# Mutating a nanobody against a bacterial DUF3764 protein

The target is a DUF3764 domain-containing protein from bacteria.

Target sequence: MMRLLINFEISKSYAEWKAVFDEHKGARDAANIKDVFVGVEAANPHKVHLMFEVADMAAIQAFMQSPENAATIEKAGHIVESTVMVPLAD

Starting nanobody, numbered sequentially along the chain: QVQLQESGGGLVQPGGSLRLSCAASGSISRLLWMGWYRQPPGKQREWVATIFRDSEIAYADSVKGRFAISRDNAKNTVYLQMNDLKPEDTAVYYCNAQSGTRQSWGQGTQVTVSS

This is the structural model for those sequences.
Amino acid sequence: MMRLLINFEISKSYAEWKAVFDEHKGARDAANIKDVFVGVEAANPHKVHLMFEVADMAAIQAFMQSPENAATIEKAGHIVESTVMVPLAD
Amino acid sequence: QVQLQESGGGLVQPGGSLRLSCAASGSISRLLWMGWYRQPPGKQREWVATIFRDSEIAYADSVKGRFAISRDNAKNTVYLQMNDLKPEDTAVYYCNAQSGTRQSWGQGTQVTVSS
Repeated sequence: MMRLLINFEISKSYAEWKAVFDEHKGARDAANIKDVFVGVEAANPHKVHLMFEVADMAAIQAFMQSPENAATIEKAGHIVESTVMVPLAD
Repeated sequence: QVQLQESGGGLVQPGGSLRLSCAASGSISRLLWMGWYRQPPGKQREWVATIFRDSEIAYADSVKGRFAISRDNAKNTVYLQMNDLKPEDTAVYYCNAQSGTRQSWGQGTQVTVSS
């Protein structure tokens, strides 16, 4: 098991982004990606922080290859270039 | 989309070492990550190691302590130093990179560990 701490900027409101993120939950469940937490910075409501738990990098990479995921990222307003990923050790 | 080319594979005895290189056609400093996968004979491709943009590193349990991933942004190259090689490490090794939502894969380089 691997945990990934992720943060990024969004071009839409957190409410708008979160609605699309929640709509996509079925796809994450099918890929065995667990949402550990999700939130937005209190002082910057366009900066999202979340944690996924996955089997390994292969699982998250396979998920990210889907055209469905690419369309979801665009719809949600995820500014891809702002993305930071940090793997956590137990 | 960056193009990737692996090199450094070959035949090596158990306990030996090899260094793989993955040369990219452009800048790698802003990629979300680069990494290595391998496909053993008759098995599915499996993850080996990843280096993230901020230089954080993750390894598969099977290679921890034996393999070391590193990056040289000036040369647009990622390396995999493989030490204490075992027959189970025999595979085609693939480099990959994530740029936004797009992934790039190299053609692969064969590593064979046999006495």

All structures here are modeled, so read every effect on binding as a prediction, not a measurement.

## F52I

The binder's Phe52, in CDR2, rests against the target's Met57, Met85 and Pro87. Replacing it with isoleucine gives a variant that underperforms the starting design badly in silico, with no reliable binding pose. Isoleucine is still hydrophobic, but it probably cannot cover this patch as a broad, flat ring does.

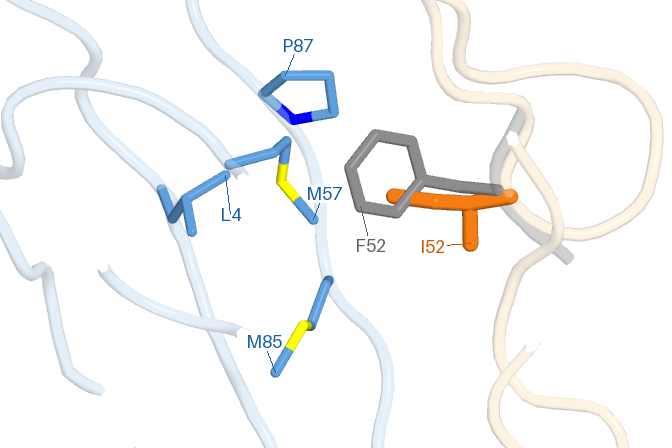
F52I, laid onto the earlier pose, with the old side chain in gray, the new one in orange, and the target's Leu4, Met57, Met85 and Pro87 in blue. In every panel, a dashed line is a polar contact in that particular model; the text goes by what most predictions agree on, which may be fewer bonds.

## L32F

In CDR1, Leu32 touches the target's Thr83. With phenylalanine here, the variant is inferior by the score. The ring keeps Thr83 and also reaches the target's Met64, Val80 and Met85, so the contacts alone do not explain the decline. Its bulk may be awkward to accommodate.

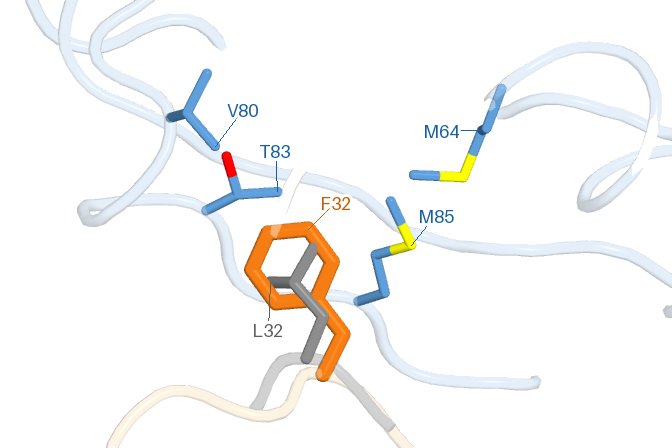
L32F with the target's Met64, Val80, Thr83 and Met85.

## G100D

Gly100 of CDR3 only grazes the target's Met64 and Val80. Aspartate in its place underperforms by a wide margin in silico, and the complex cannot be modeled with confidence. A likely cause is the cost of pushing a charged group, which prefers water, toward nonpolar side chains.

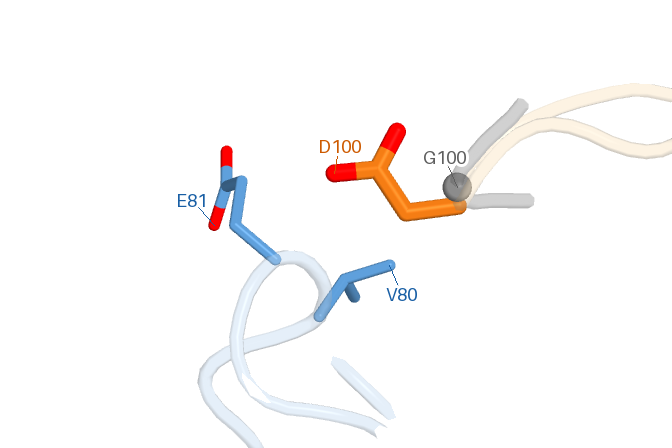
G100D, laid onto the earlier pose, near the target's Val80 and Glu81.

## T101I

Next along CDR3, Thr101 contacts the target's Ile73. The isoleucine variant is about level with the running best by the score and is not kept. The new side chain meets the target's Val80 instead, apparently trading one hydrophobic contact for another of similar worth.

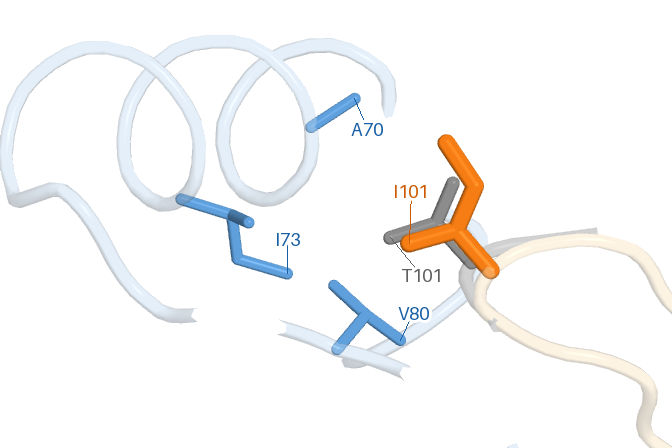
T101I with the target's Ala70, Ile73 and Val80.

## F52Y

This mutation adds a hydroxyl to the binder's Phe52, the ring lying against the target's Met57, Met85 and Pro87. By the score, the variant is far inferior, and its placement on the target is uncertain. Aromatic character alone seems insufficient: the hydroxyl may lack room or a hydrogen-bond partner in these nonpolar surroundings.

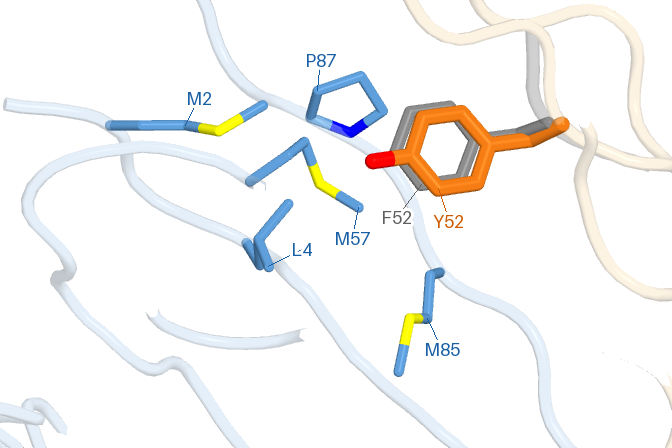
F52Y, laid onto the earlier pose, among the target's Met2, Leu4, Met57, Met85 and Pro87.

## Q103L

The binder's Gln103, in CDR3, lies against the target's helical Gln61 and Gln65, hydrogen bonding to the backbone of the first and to the second as well. Leucine here underperforms in silico. It retains only a packing contact with Gln65, and the missing hydrogen bonds probably account for the drop.

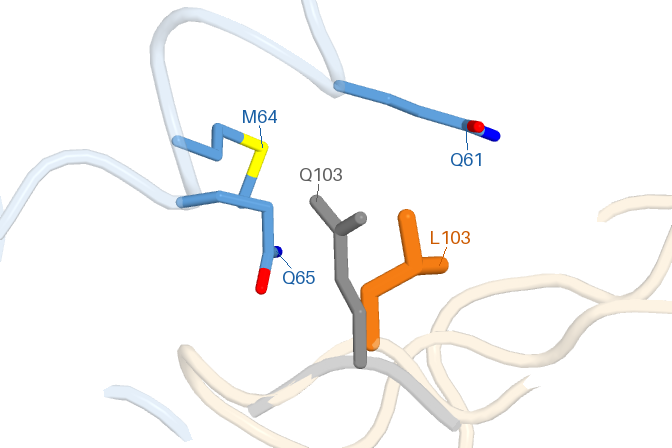
Q103L with the target's Gln61, Met64 and Gln65.

## T50I

Thr50 in CDR2 sits against the target's Met57. Changing it to isoleucine makes the design much inferior by the score, and no dependable pose emerges. A greasier residue might seem to suit methionine, but the space may be too tight for it, or the threonine hydroxyl may matter.

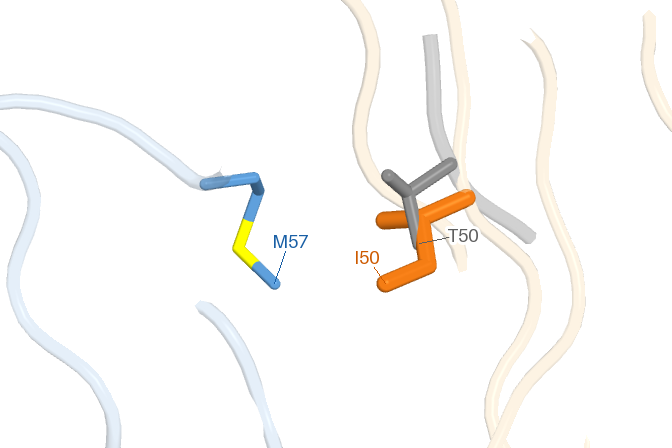
T50I beside the target's Met57.

## F52L

Leucine now replaces the binder's Phe52, which spans the target's Met57, Met85 and Pro87. In silico, this variant heavily underperforms the running best.

Leu52 holds Met85 and Pro87 but misses Met57. Other binder residues lose contacts too: Leu32 with the target's Thr83, Trp33 with Met57, and Glu56 with Pro87. New contacts from the binder's Arg30 and Arg53 to the target's Glu81 do not compensate. The phenyl ring appears to help seat its neighbors.

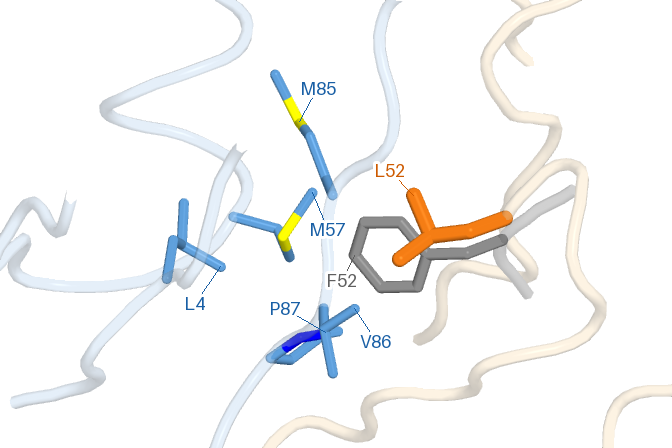
F52L with the target's Leu4, Met57, Met85, Val86 and Pro87.

## A58V

Ala58 of CDR2 touches the target's Pro87. With valine, the design performs about the same in silico, and the mutation is left behind. Val58 reaches the target's Met57 as well as Pro87. The binder's Arg30 and Phe52 pick up the target's Glu81 and Leu4, respectively, while its Glu56 loses Val86. The extra bulk seems to fit without bringing a net benefit.

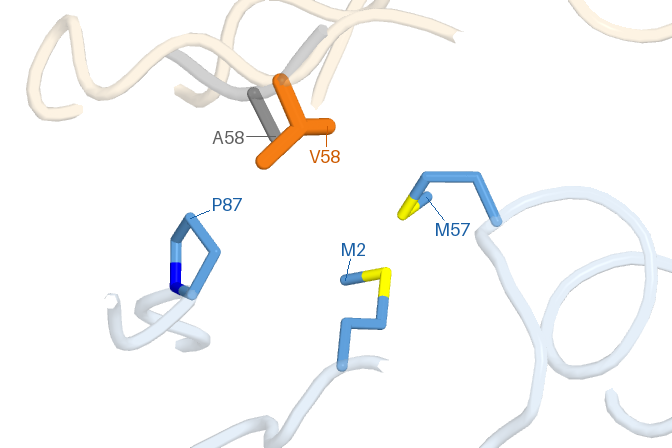
A58V with the target's Met2, Met57 and Pro87.

## Q103M

Here methionine replaces the binder's Gln103, which both touches and hydrogen bonds to the target's Gln61 and Gln65. The result is inferior by the score. Met103 stays against both glutamines but bonds to neither. Elsewhere, the binder's Thr50 gains a hydrogen bond to Gln61 and its Arg30 meets the target's Glu81. Taken with the leucine variant, this suggests that position 103 needs its polar amide as well as its reach.

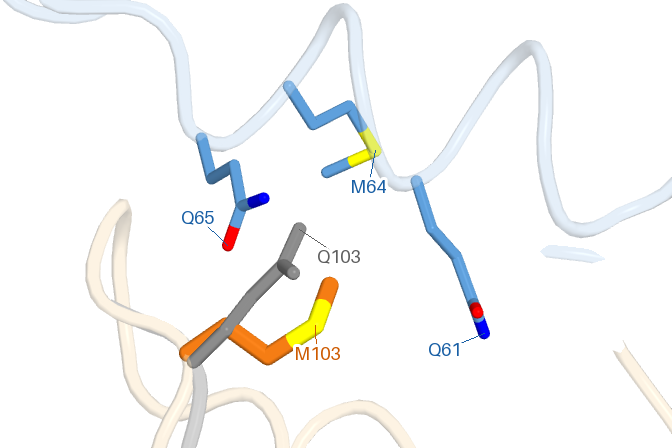
Q103M with the target's Gln61, Met64 and Gln65.

## R53Y

Arg53 in CDR2 hydrogen bonds to the backbone of the target's Thr83. The tyrosine variant underperforms in silico. Tyr53 finds no lasting contact with the target, perhaps because a rigid ring cannot position a donor as arginine's long, flexible chain can.

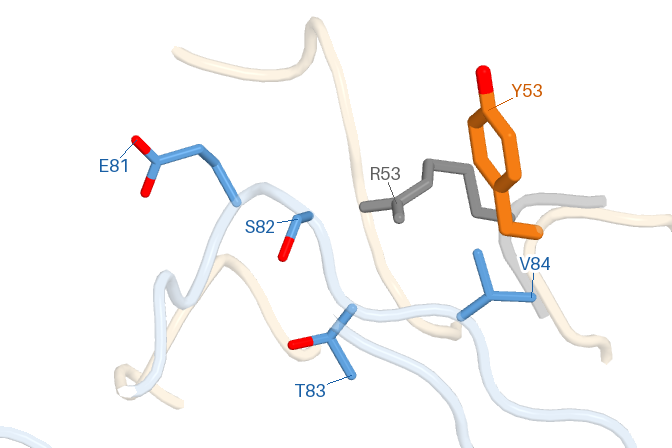
R53Y beside the target's Glu81, Ser82, Thr83 and Val84.

## A58G

Glycine removes the methyl group with which the binder's Ala58 meets the target's Pro87. This variant is markedly inferior by the score, and the model settles on no trustworthy pose. Since valine is tolerated, the position probably needs at least a small nonpolar side chain. Glycine may also loosen the local backbone.

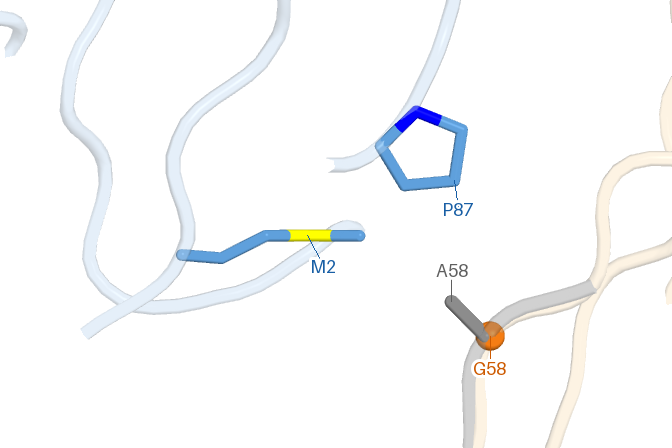
A58G, laid onto the earlier pose, near the target's Met2 and Pro87.

## G100F

Phenylalanine takes the place of the binder's Gly100, which only brushes the target's Met64 and Val80. The variant roughly ties the running best in silico and is not adopted.

Phe100 contacts the target's Ile73, His78, Val80 and Thr83. The binder's Phe52 also reaches the target's Leu4, and its Gln98 hydrogen bonds to Gln61. Why these additions bring no gain is unclear. Still, with room for a ring here, aspartate's trouble looks more like charge than size.

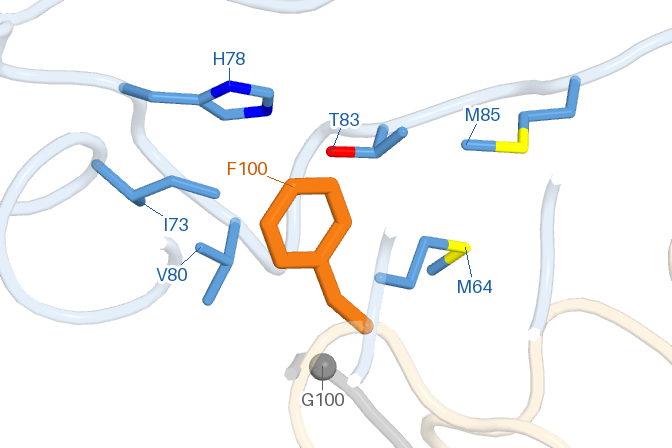
G100F with the target's Met64, Ile73, His78, Val80, Thr83 and Met85.

## R53L

The binder's Arg53, hydrogen bonded to the backbone of the target's Thr83, becomes leucine. By the score, the variant is inferior. Leu53 has no consistent partner on the target, and the binder's Glu56 loses the target's Val86 while its Arg30 gains Glu81. As with tyrosine, losing the backbone hydrogen bond is the simplest explanation.

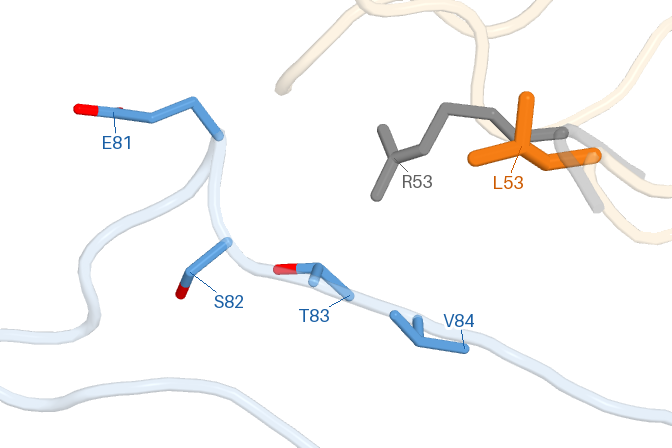
R53L beside the target's Glu81, Ser82, Thr83 and Val84.

## Q98F

Gln98 in CDR3 leans on the target's Met64. With phenylalanine here, the variant outperforms the starting design in silico, and Q98F is carried forward in the new running best.

Phe98 lies along the target's helix, touching Gln61, Met64 and Gln65. The binder's Arg53 gains a hydrogen bond to the backbone of the target's Glu81, while its Gln103 gives up the one to the backbone of Gln61. A ring probably suits the methionine and the glutamines' nonpolar stems better than an amide does.

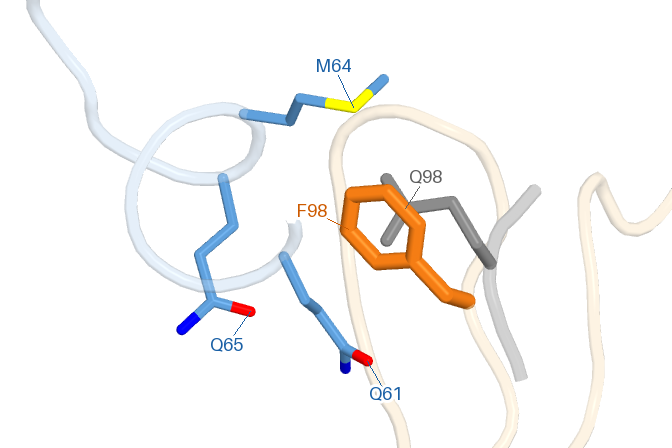
Q98F with the target's Gln61, Met64 and Gln65.

## W33F

In the running best, Trp33 of CDR1 contacts the target's Met57, Gln61, Met64 and Met85, and hydrogen bonds to Gln61. The phenylalanine variant is superior by the score, so W33F joins Q98F in the running best.

Phe33 keeps Met57, Gln61 and Met85 but gives up Met64 and the hydrogen bond. Those losses do not explain a gain. The smaller ring may simply fit more comfortably, especially with the binder's Phe98 now lying against the same helix.

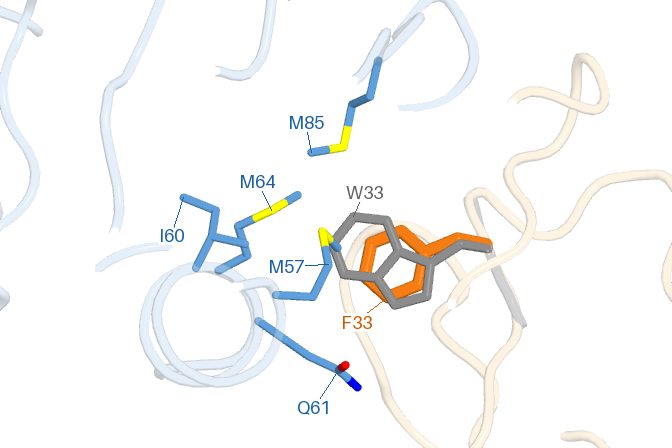
W33F with the target's Met57, Ile60, Gln61, Met64 and Met85.

## L32A

The binder's Leu32 now touches both Thr83 and Met85 of the target. Trimmed to alanine, it yields a variant that underperforms severely in silico. Ala32 makes no sustained contact with the target, and a contact gained between the binder's framework Tyr37 and the target's Gln61 does not make up for it. With phenylalanine also inferior earlier, a medium-sized hydrophobic residue seems the best fit.

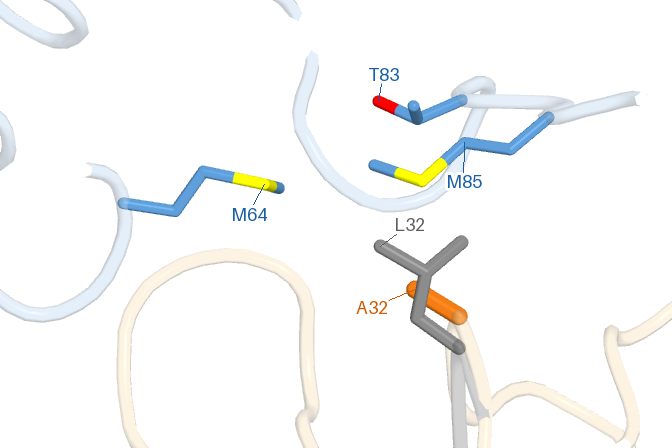
L32A with the target's Met64, Thr83 and Met85.

## F52V

Valine is substituted for the binder's Phe52, which still covers the target's Met57, Met85 and Pro87. The variant proves far inferior by the score. Val52 reaches only Pro87. The binder's Leu32 also loses Met85, although its framework Trp47 gains the target's Ala58. Like isoleucine and leucine, valine appears too small to stand in for the ring.

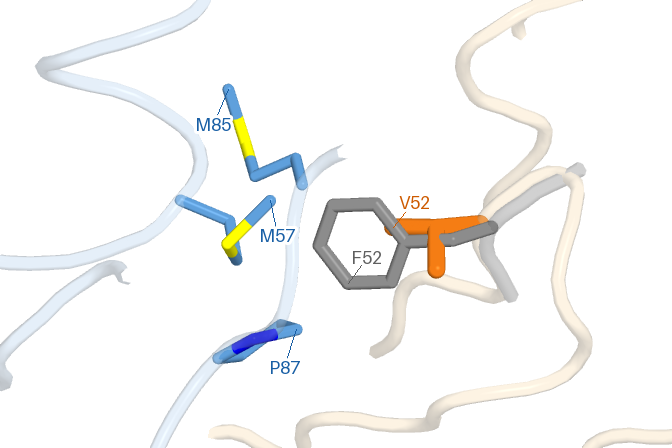
F52V with the target's Met57, Met85 and Pro87.

## I57T

Ile57 of CDR2 makes only glancing contact with the target's Pro87. Threonine leaves the design essentially unchanged in silico and is not retained. Thr57 stays just as marginal, and the binder's Glu56 loses the target's Val86. This side chain probably contributes little to the interface.

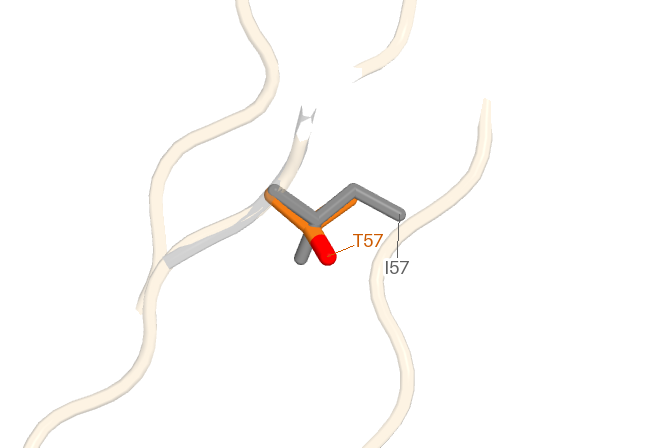
I57T, with no target residue close enough to be drawn.

## The resulting design

The best design overall carries W33F/Q98F. It is far superior to the starting nanobody by the score, and its interface is modeled with confidence.

Final sequence: QVQLQESGGGLVQPGGSLRLSCAASGSISRLLFMGWYRQPPGKQREWVATIFRDSEIAYADSVKGRFAISRDNAKNTVYLQMNDLKPEDTAVYYCNAFSGTRQSWGQGTQVTVSS

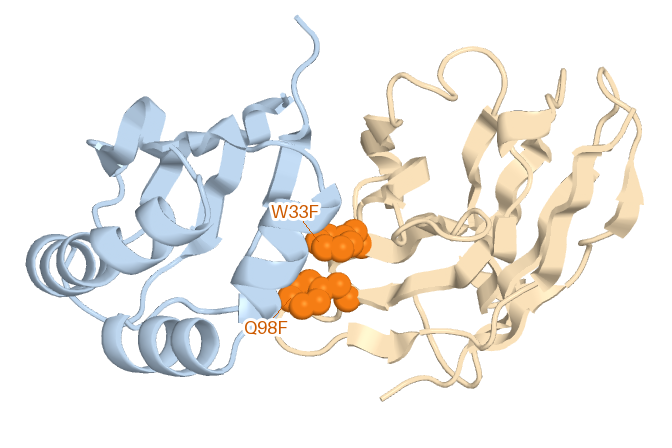
The whole final complex, with the target in pale blue, the binder in pale orange, and the side chains of Phe33 and Phe98 as orange spheres.

## What this target wants from a binder

The predictions favor close-fitting nonpolar cover for the target's Met57, Met85 and Pro87. The binder's Phe52 spans this patch, and neither aliphatic residues nor tyrosine can replace it. Around it, the preferred binder residues are leucine at 32, phenylalanine at 33 (tested only alongside Phe98), threonine rather than isoleucine at 50, and alanine or valine at 58.

Along the target's helix bearing Gln61, Met64 and Gln65, the models favor an aromatic ring at binder position 98 and a hydrogen-bonding glutamine at 103. In the final model, the binder's Tyr37, Asn96 and Gln103 all hydrogen bond to the target's Gln61, although the first two were never varied. At binder position 53, arginine is preferred, probably because it can bond to the backbone of the target's Thr83.

The predictions argue against shrinking the binder's Leu32, Phe52 or Ala58, against aspartate at 100 near the target's Met64 and Val80, and against trading away the hydrogen bonds at 53 and 103. Binder positions 57, 100 and 101 accept threonine, phenylalanine and isoleucine, respectively, without a clear gain. Overall, a side chain's fit appears to matter more for predicted binding than how much of the target it touches.